# Mutational analysis of a nanobody designed against a DUF507 family protein

The target was a DUF507 family protein from Syntrophobacteraceae: MSRWMQIDIRLLPVYGPGGLRKVFPKIAAFLKERGYQRSLEQEPSLYHLVEVLERVRKDPNVPSPEKGDLEAAGFDRLVAVRDEARLHLLARRLNELDRSLYVLEDLFQDLERDLN

The starting nanobody, numbered sequentially rather than by an antibody scheme, was: QVQLVESGGGLVQPGGSLRLSCAASGFTIRSYIMYWVRQAPGKGPEWLSHMSPYDGDTKYTDSVKGRFTISRDNAKNTLYLQMNSLKPDDTAVYYCVAEPLGGTIVVYWGQGTQVTVSS

Modelled complex:
């Protein structure tokens, strides 16, 4: 147990000049249309973006068919990989975390392709 | 400045109970993902439980499910872990951990509180 030092781990989003909206326009539109524009403006990392999308799933103001669109596009696997990355982050397993983040990026590309 | 201060640890017999507290300052715990993590001697950190921001949904690792309960008091800005049916294998340093919502993963750790379950 370090008395005066802590480890700070950060994942910095690097979406480029157009930001999250240019890289993932369908996901961004999905969130904007459902009242999550402020969350988009935060420019979350893909890791944190999973949490935003999970809130849509729990939101009583979002109709059930629209929540089903996320599930049909494979959101459950994306959540599972984010949960795996979270375990690695908390256990400070940096190599495993890095590999999970690459898988997460691939799954976000799949979600973007498959989301209506 | 984010600070997390755990308290409530101690020595307890198997089958006993403890309630851990984590006083948070520098942020509003309702808006962060809040965790309990423990580290047993000679082992790496182990996630136990977390509470989602705002709606307060909870999740638990299998080894503590049904025995441990995470909760928060937003008015006191304090996170709790109620630990029941304690076992010697629960002996560890217990940490409160906070993760903000946002564009980066930043995880803040408290100093930890020792829990010793001795038979």

All structures and effects on binding described here were computed, not measured.

1. The CDR2 mutation D57->Y ranked lower than the starting design, which remained the baseline. D57 had formed a salt bridge with target K58, which neutral tyrosine cannot reproduce. Losing that charge pair may explain the decline, although the mutant could not be placed reliably on the target.

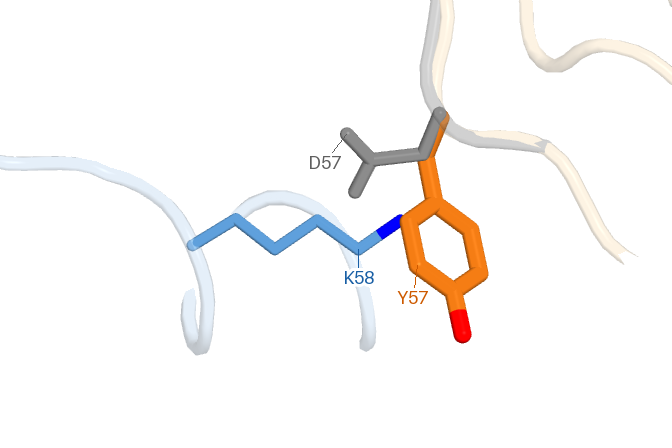
D57->Y is overlaid on the earlier pose beside target K58, with the old side chain in gray, the new one in orange and the target in blue. Here and below, any dashes link polar atoms that lie close in one sampled model; the description keeps to bonds found in a majority of the models.

2. Combining D57->Y with the CDR3 mutations L101->I and T104->Q was expected to reduce affinity, and the design was set aside. In the baseline, D57 paired with target K58, L101 lay against target E51, and T104 against target L12. The new binding mode was uncertain, and the loss could not be assigned to any one mutation.

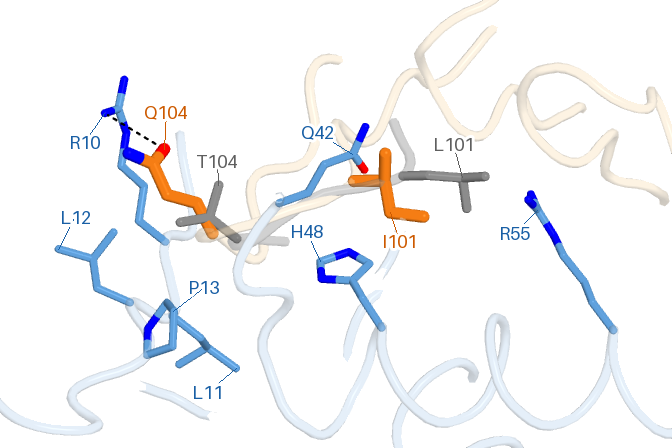
T104->Q and L101->I are shown with target R10, L11, L12, P13, Q42, H48 and R55.

3. Three CDR3 mutations, G102->Y, T104->L and V106->F, left the ranking essentially unchanged and were not retained. Whereas G102 had only grazed target H48, Y102 rested on target Q42 and hydrogen-bonded to target R55. L104 kept the contact with target L12, a suitable nonpolar partner, and F106 reached target D8 as well as R10. The larger side chains thus touched more of the target without a net predicted benefit.

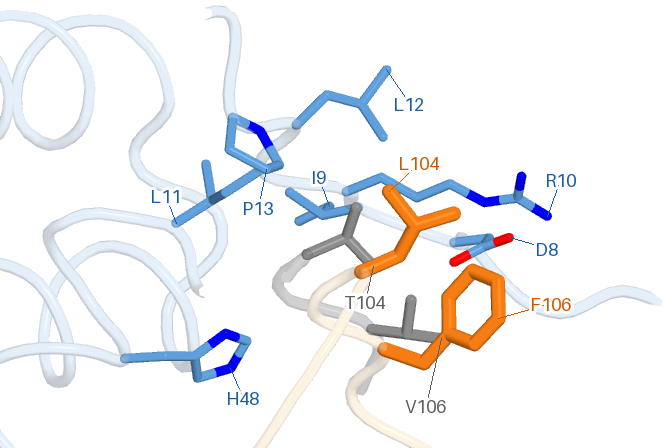
T104->L and V106->F are shown with target residues D8 to P13 and H48.

4. With V107->P in CDR3, the design ranked far lower, so valine was kept. V107 had made a hydrophobic contact with target L89, and no dependable complex emerged for the mutant. Proline restricts the backbone and lacks an amide hydrogen, so it may have distorted this end of the loop.

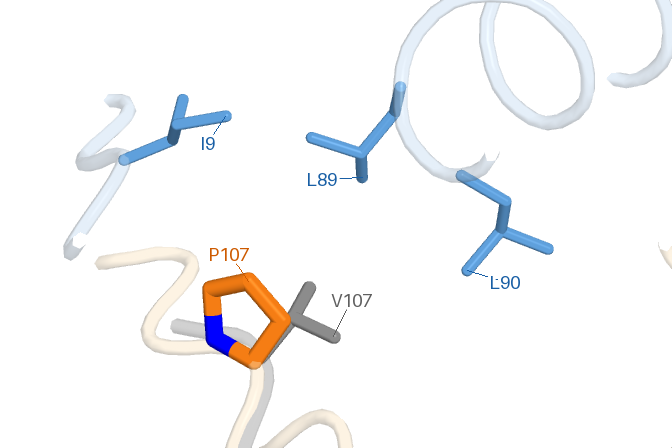
V107->P is shown near target I9, L89 and L90.

5. The CDR3 mutation G103->K had little effect on predicted affinity, and the baseline stood. Glycine had lightly touched target L11, S45 and H48. Lysine extended to target P13 and E43, while binder I105 gained a backbone hydrogen bond with target L11. Despite their opposite charges, the lysine and target E43 met without a modelled salt bridge.

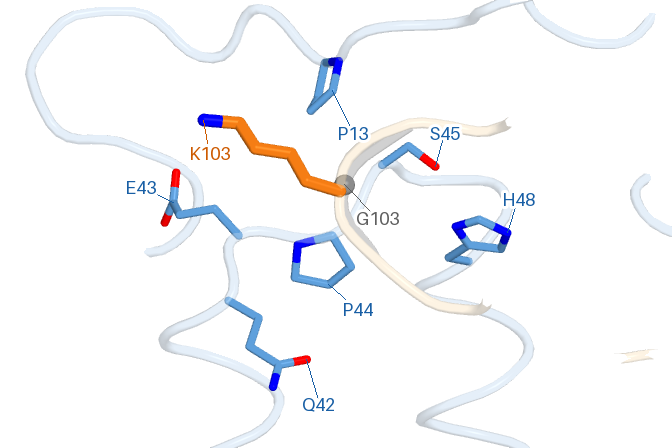
G103->K is shown with target P13, Q42 to S45, and H48.

6. A large reduction in affinity was expected from E99->W in CDR3, which was discarded. E99 had hydrogen-bonded to target H48. A bulky indole cannot accept that bond as a carboxylate does and may also have crowded the interface, but the mutant's position was too uncertain to tell.

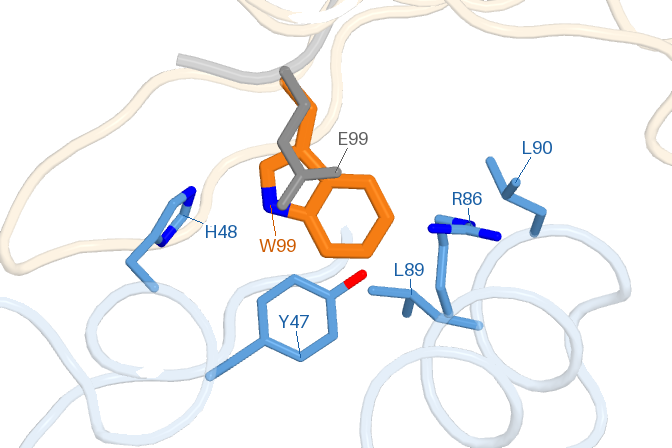
E99->W is shown among target Y47, H48, R86, L89 and L90.

7. The design combining D57->Y, L101->I and G103->K ranked higher and became the baseline. Y57 lay against target K58 in place of the salt bridge, I101 contacted target H48 as well as E51, and K103 reached target E43. Elsewhere, binder H50 packed against target R86, S52 hydrogen-bonded to target E51, and G102 formed a backbone hydrogen bond with target S45. Binder D55 lost its salt bridge to target K58, and V106 its contact with target R10. Since D57->Y alone had been unfavorable and G103->K neutral, the gain probably depended on I101 or on the mutations acting together.

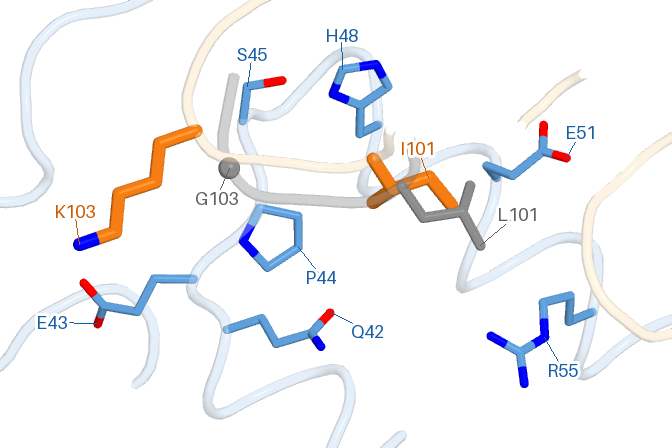
G103->K and L101->I are shown with target Q42 to S45, H48, E51 and R55.

8. On this baseline, T104->Q ranked much lower and was not adopted. T104 had only brushed target D8, I9 and H48, and the mutant had no well-defined pose, so the contacts did not explain the size of the drop. The short, β-branched threonine may have helped to shape CDR3.

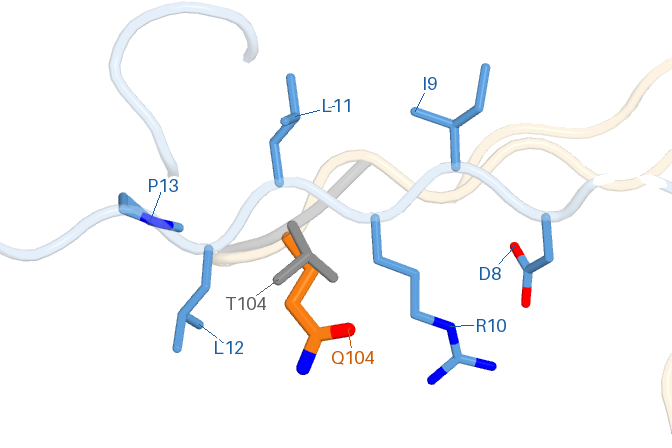
T104->Q is shown beside target residues D8 to P13.

9. Y57->R in CDR2 was expected to reduce affinity sharply, and tyrosine stayed. Its ring had rested on target K58, whose long aliphatic stem suits an aromatic partner. Arginine would bring a positive charge close to that lysine, making repulsion a plausible cause, though no reliable complex was obtained.

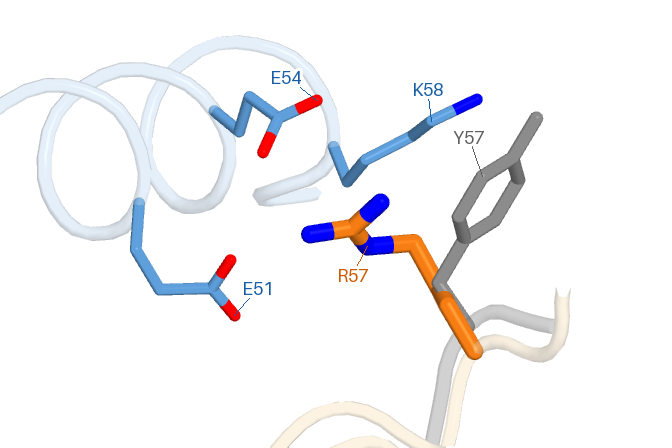
Y57->R is shown with target E51, E54 and K58.

10. The CDR3 reversion I101->L ranked far lower than the baseline, so isoleucine was preserved. I101 had fitted against target H48 and E51, whereas the leucine design could not be positioned with confidence. Because the two residues are isomers, the result suggested that side-chain branching mattered here, at least alongside binder Y57 and K103.

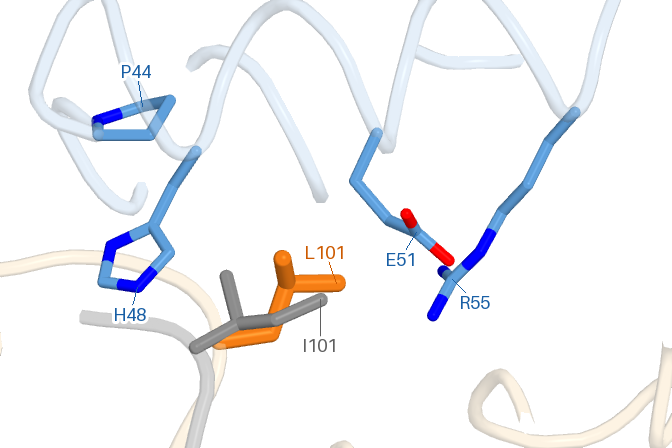
I101->L is shown with target P44, H48, E51 and R55.

11. Y54->E in CDR2 was expected to enhance affinity and was carried forward. Both side chains made only marginal contact with target R55, but glutamate may have added electrostatic attraction, which does not require close packing. Farther away, binder T104 gained contact with target R10 and V107 with target I7, while W109 lost contact with target R92.

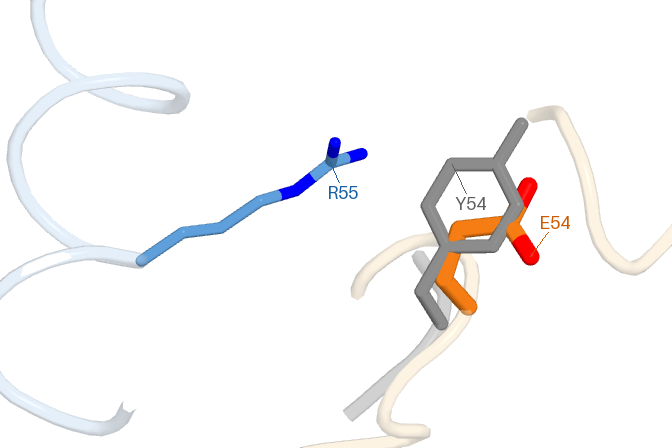
Y54->E is shown beside target R55.

12. When T104->Q was introduced into the E54 baseline, the design ranked far lower and was dropped. Here T104 had lain against target R10. The longer, more flexible glutamine may have fitted this site poorly, although its own contacts could not be established.

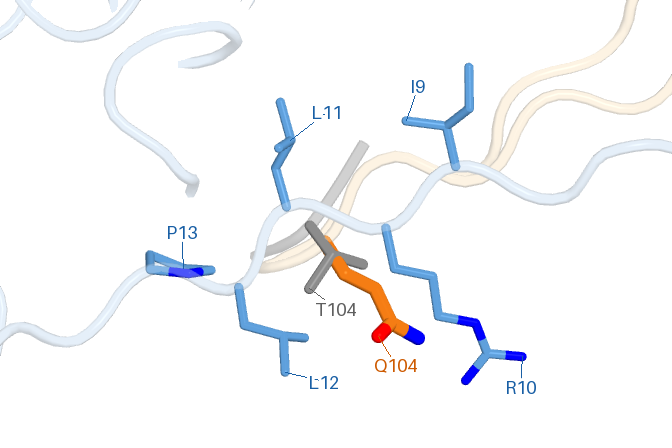
T104->Q is shown with target I9, R10, L11, L12 and P13.

13. The mutation V107->Y was predicted to reduce affinity greatly, leaving the baseline unchanged. V107 had nestled against target I7 and L89 and shared a backbone hydrogen bond with the former. The mutant yielded no trustworthy pose, but tyrosine was plausibly too large for this close, nonpolar contact.

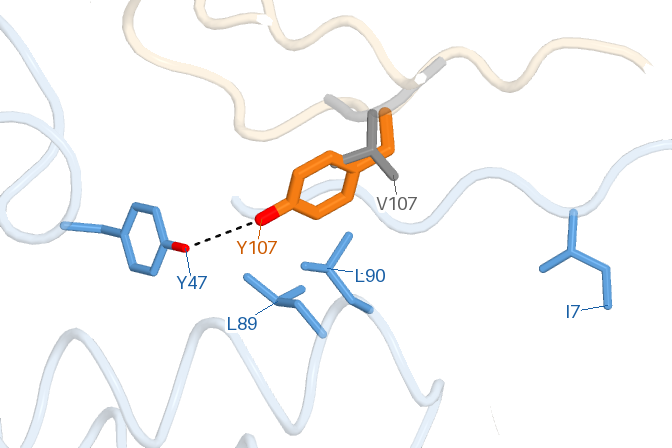
V107->Y is shown among target I7, Y47, L89 and L90.

14. Together, R30->S in CDR1, P53->A in CDR2 and T104->Q in CDR3 ranked much lower, and none was kept. R30 had made no consistent contact, P53 had skimmed target E51 and R55, and T104 had rested on target R10. The new arrangement was unresolved. T104->Q alone had caused a large drop on the same baseline, so little could be learned about the other two mutations.

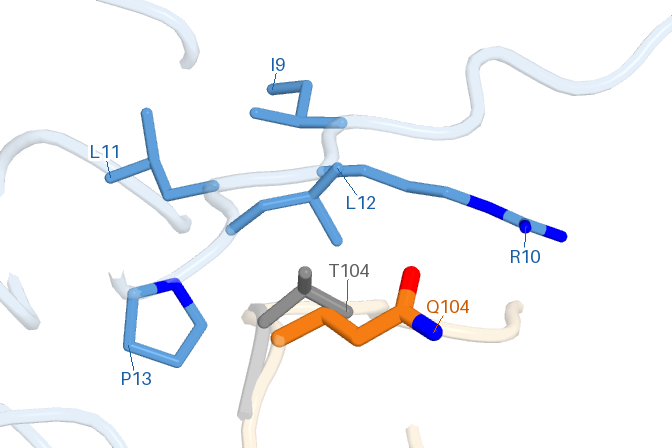
T104->Q is shown alongside target residues I9 to P13.

15. Enhanced affinity was expected from D55->L in CDR2, which joined the baseline. D55, no longer salt-bridged, had scarcely reached target K58, whereas leucine packed against target R55 and D59. It may have helped both by supplying nonpolar surface and by removing a negative charge near target D59. Binder I33 also gained contact with target E51, and Y57 hydrogen-bonded to the backbone of target K58. In exchange, T104 lost its packing with target R10, V107 its packing with target I7, and I105 a backbone hydrogen bond with target I9.

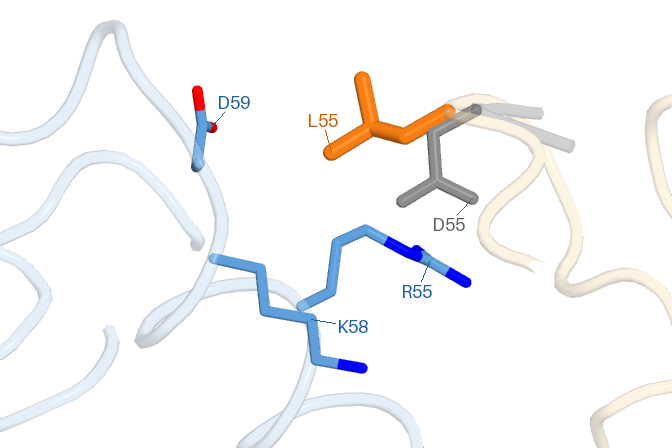
D55->L is shown with target R55, K58 and D59.

16. The design carrying V107->M ranked far lower and was rejected. Methionine kept valine's contact with target L89 and added target L90, while binder framework residues Q39, Y95 and W109 engaged target M1. However, binder L55 lost its contacts with target R55 and D59. The longer side chain may have shifted the nanobody at the expense of CDR2.

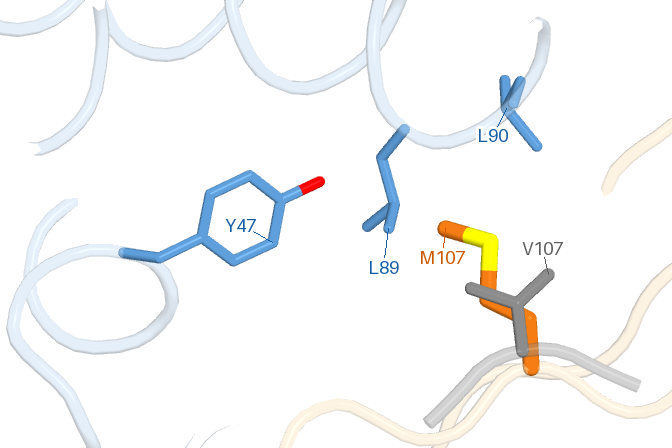
V107->M is shown with target Y47, L89 and L90.

Design 15 was the best overall, carrying Y54->E, D55->L, D57->Y, L101->I and G103->K. It ranked far higher than the starting nanobody, and its interface was predicted with confidence.

Its sequence was: QVQLVESGGGLVQPGGSLRLSCAASGFTIRSYIMYWVRQAPGKGPEWLSHMSPELGYTKYTDSVKGRFTISRDNAKNTLYLQMNSLKPDDTAVYYCVAEPIGKTIVVYWGQGTQVTVSS

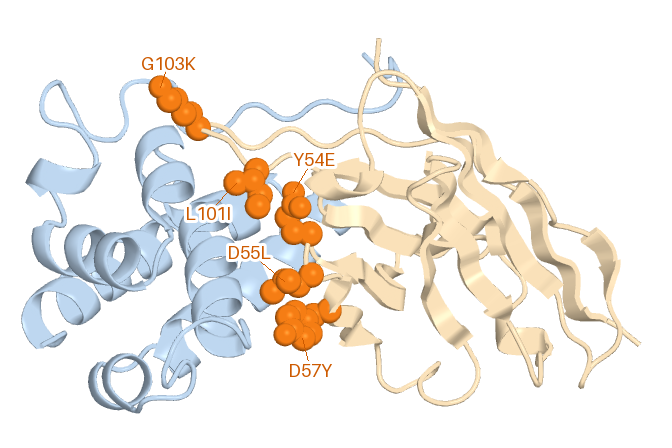
The final complex is shown with the target in pale blue, the nanobody in pale orange and the mutated side chains as orange spheres.

In CDR2, the predictions favored an acidic E54 beside target R55, an aliphatic L55 against target R55 and D59, and an aromatic Y57 on target K58. This charged patch therefore appeared to reward packing as well as complementary charge. Y57 was unfavorable alone, however, and entered the design only with the β-branched I101, against target H48 and E51, and K103, against target E43.

The favored design also kept polar partners for the target's polar groups, with binder E99 bonded to target H48, S52 to target E51, and Y35 and H50 to target R86. Binder V37, P45, W47, I105, V107 and W109 covered the hydrophobic surface formed by target L87, L89, L90 and A91. Of these binder positions, only 99 and 107 were varied, and the predictions preferred glutamate and the compact valine, respectively. Threonine suited position 104, near target L12, although leucine was tolerated in one combination. The predictions argued against arginine at binder position 57, tryptophan at 99, a return to leucine at 101, glutamine at 104, and proline, tyrosine or methionine at 107.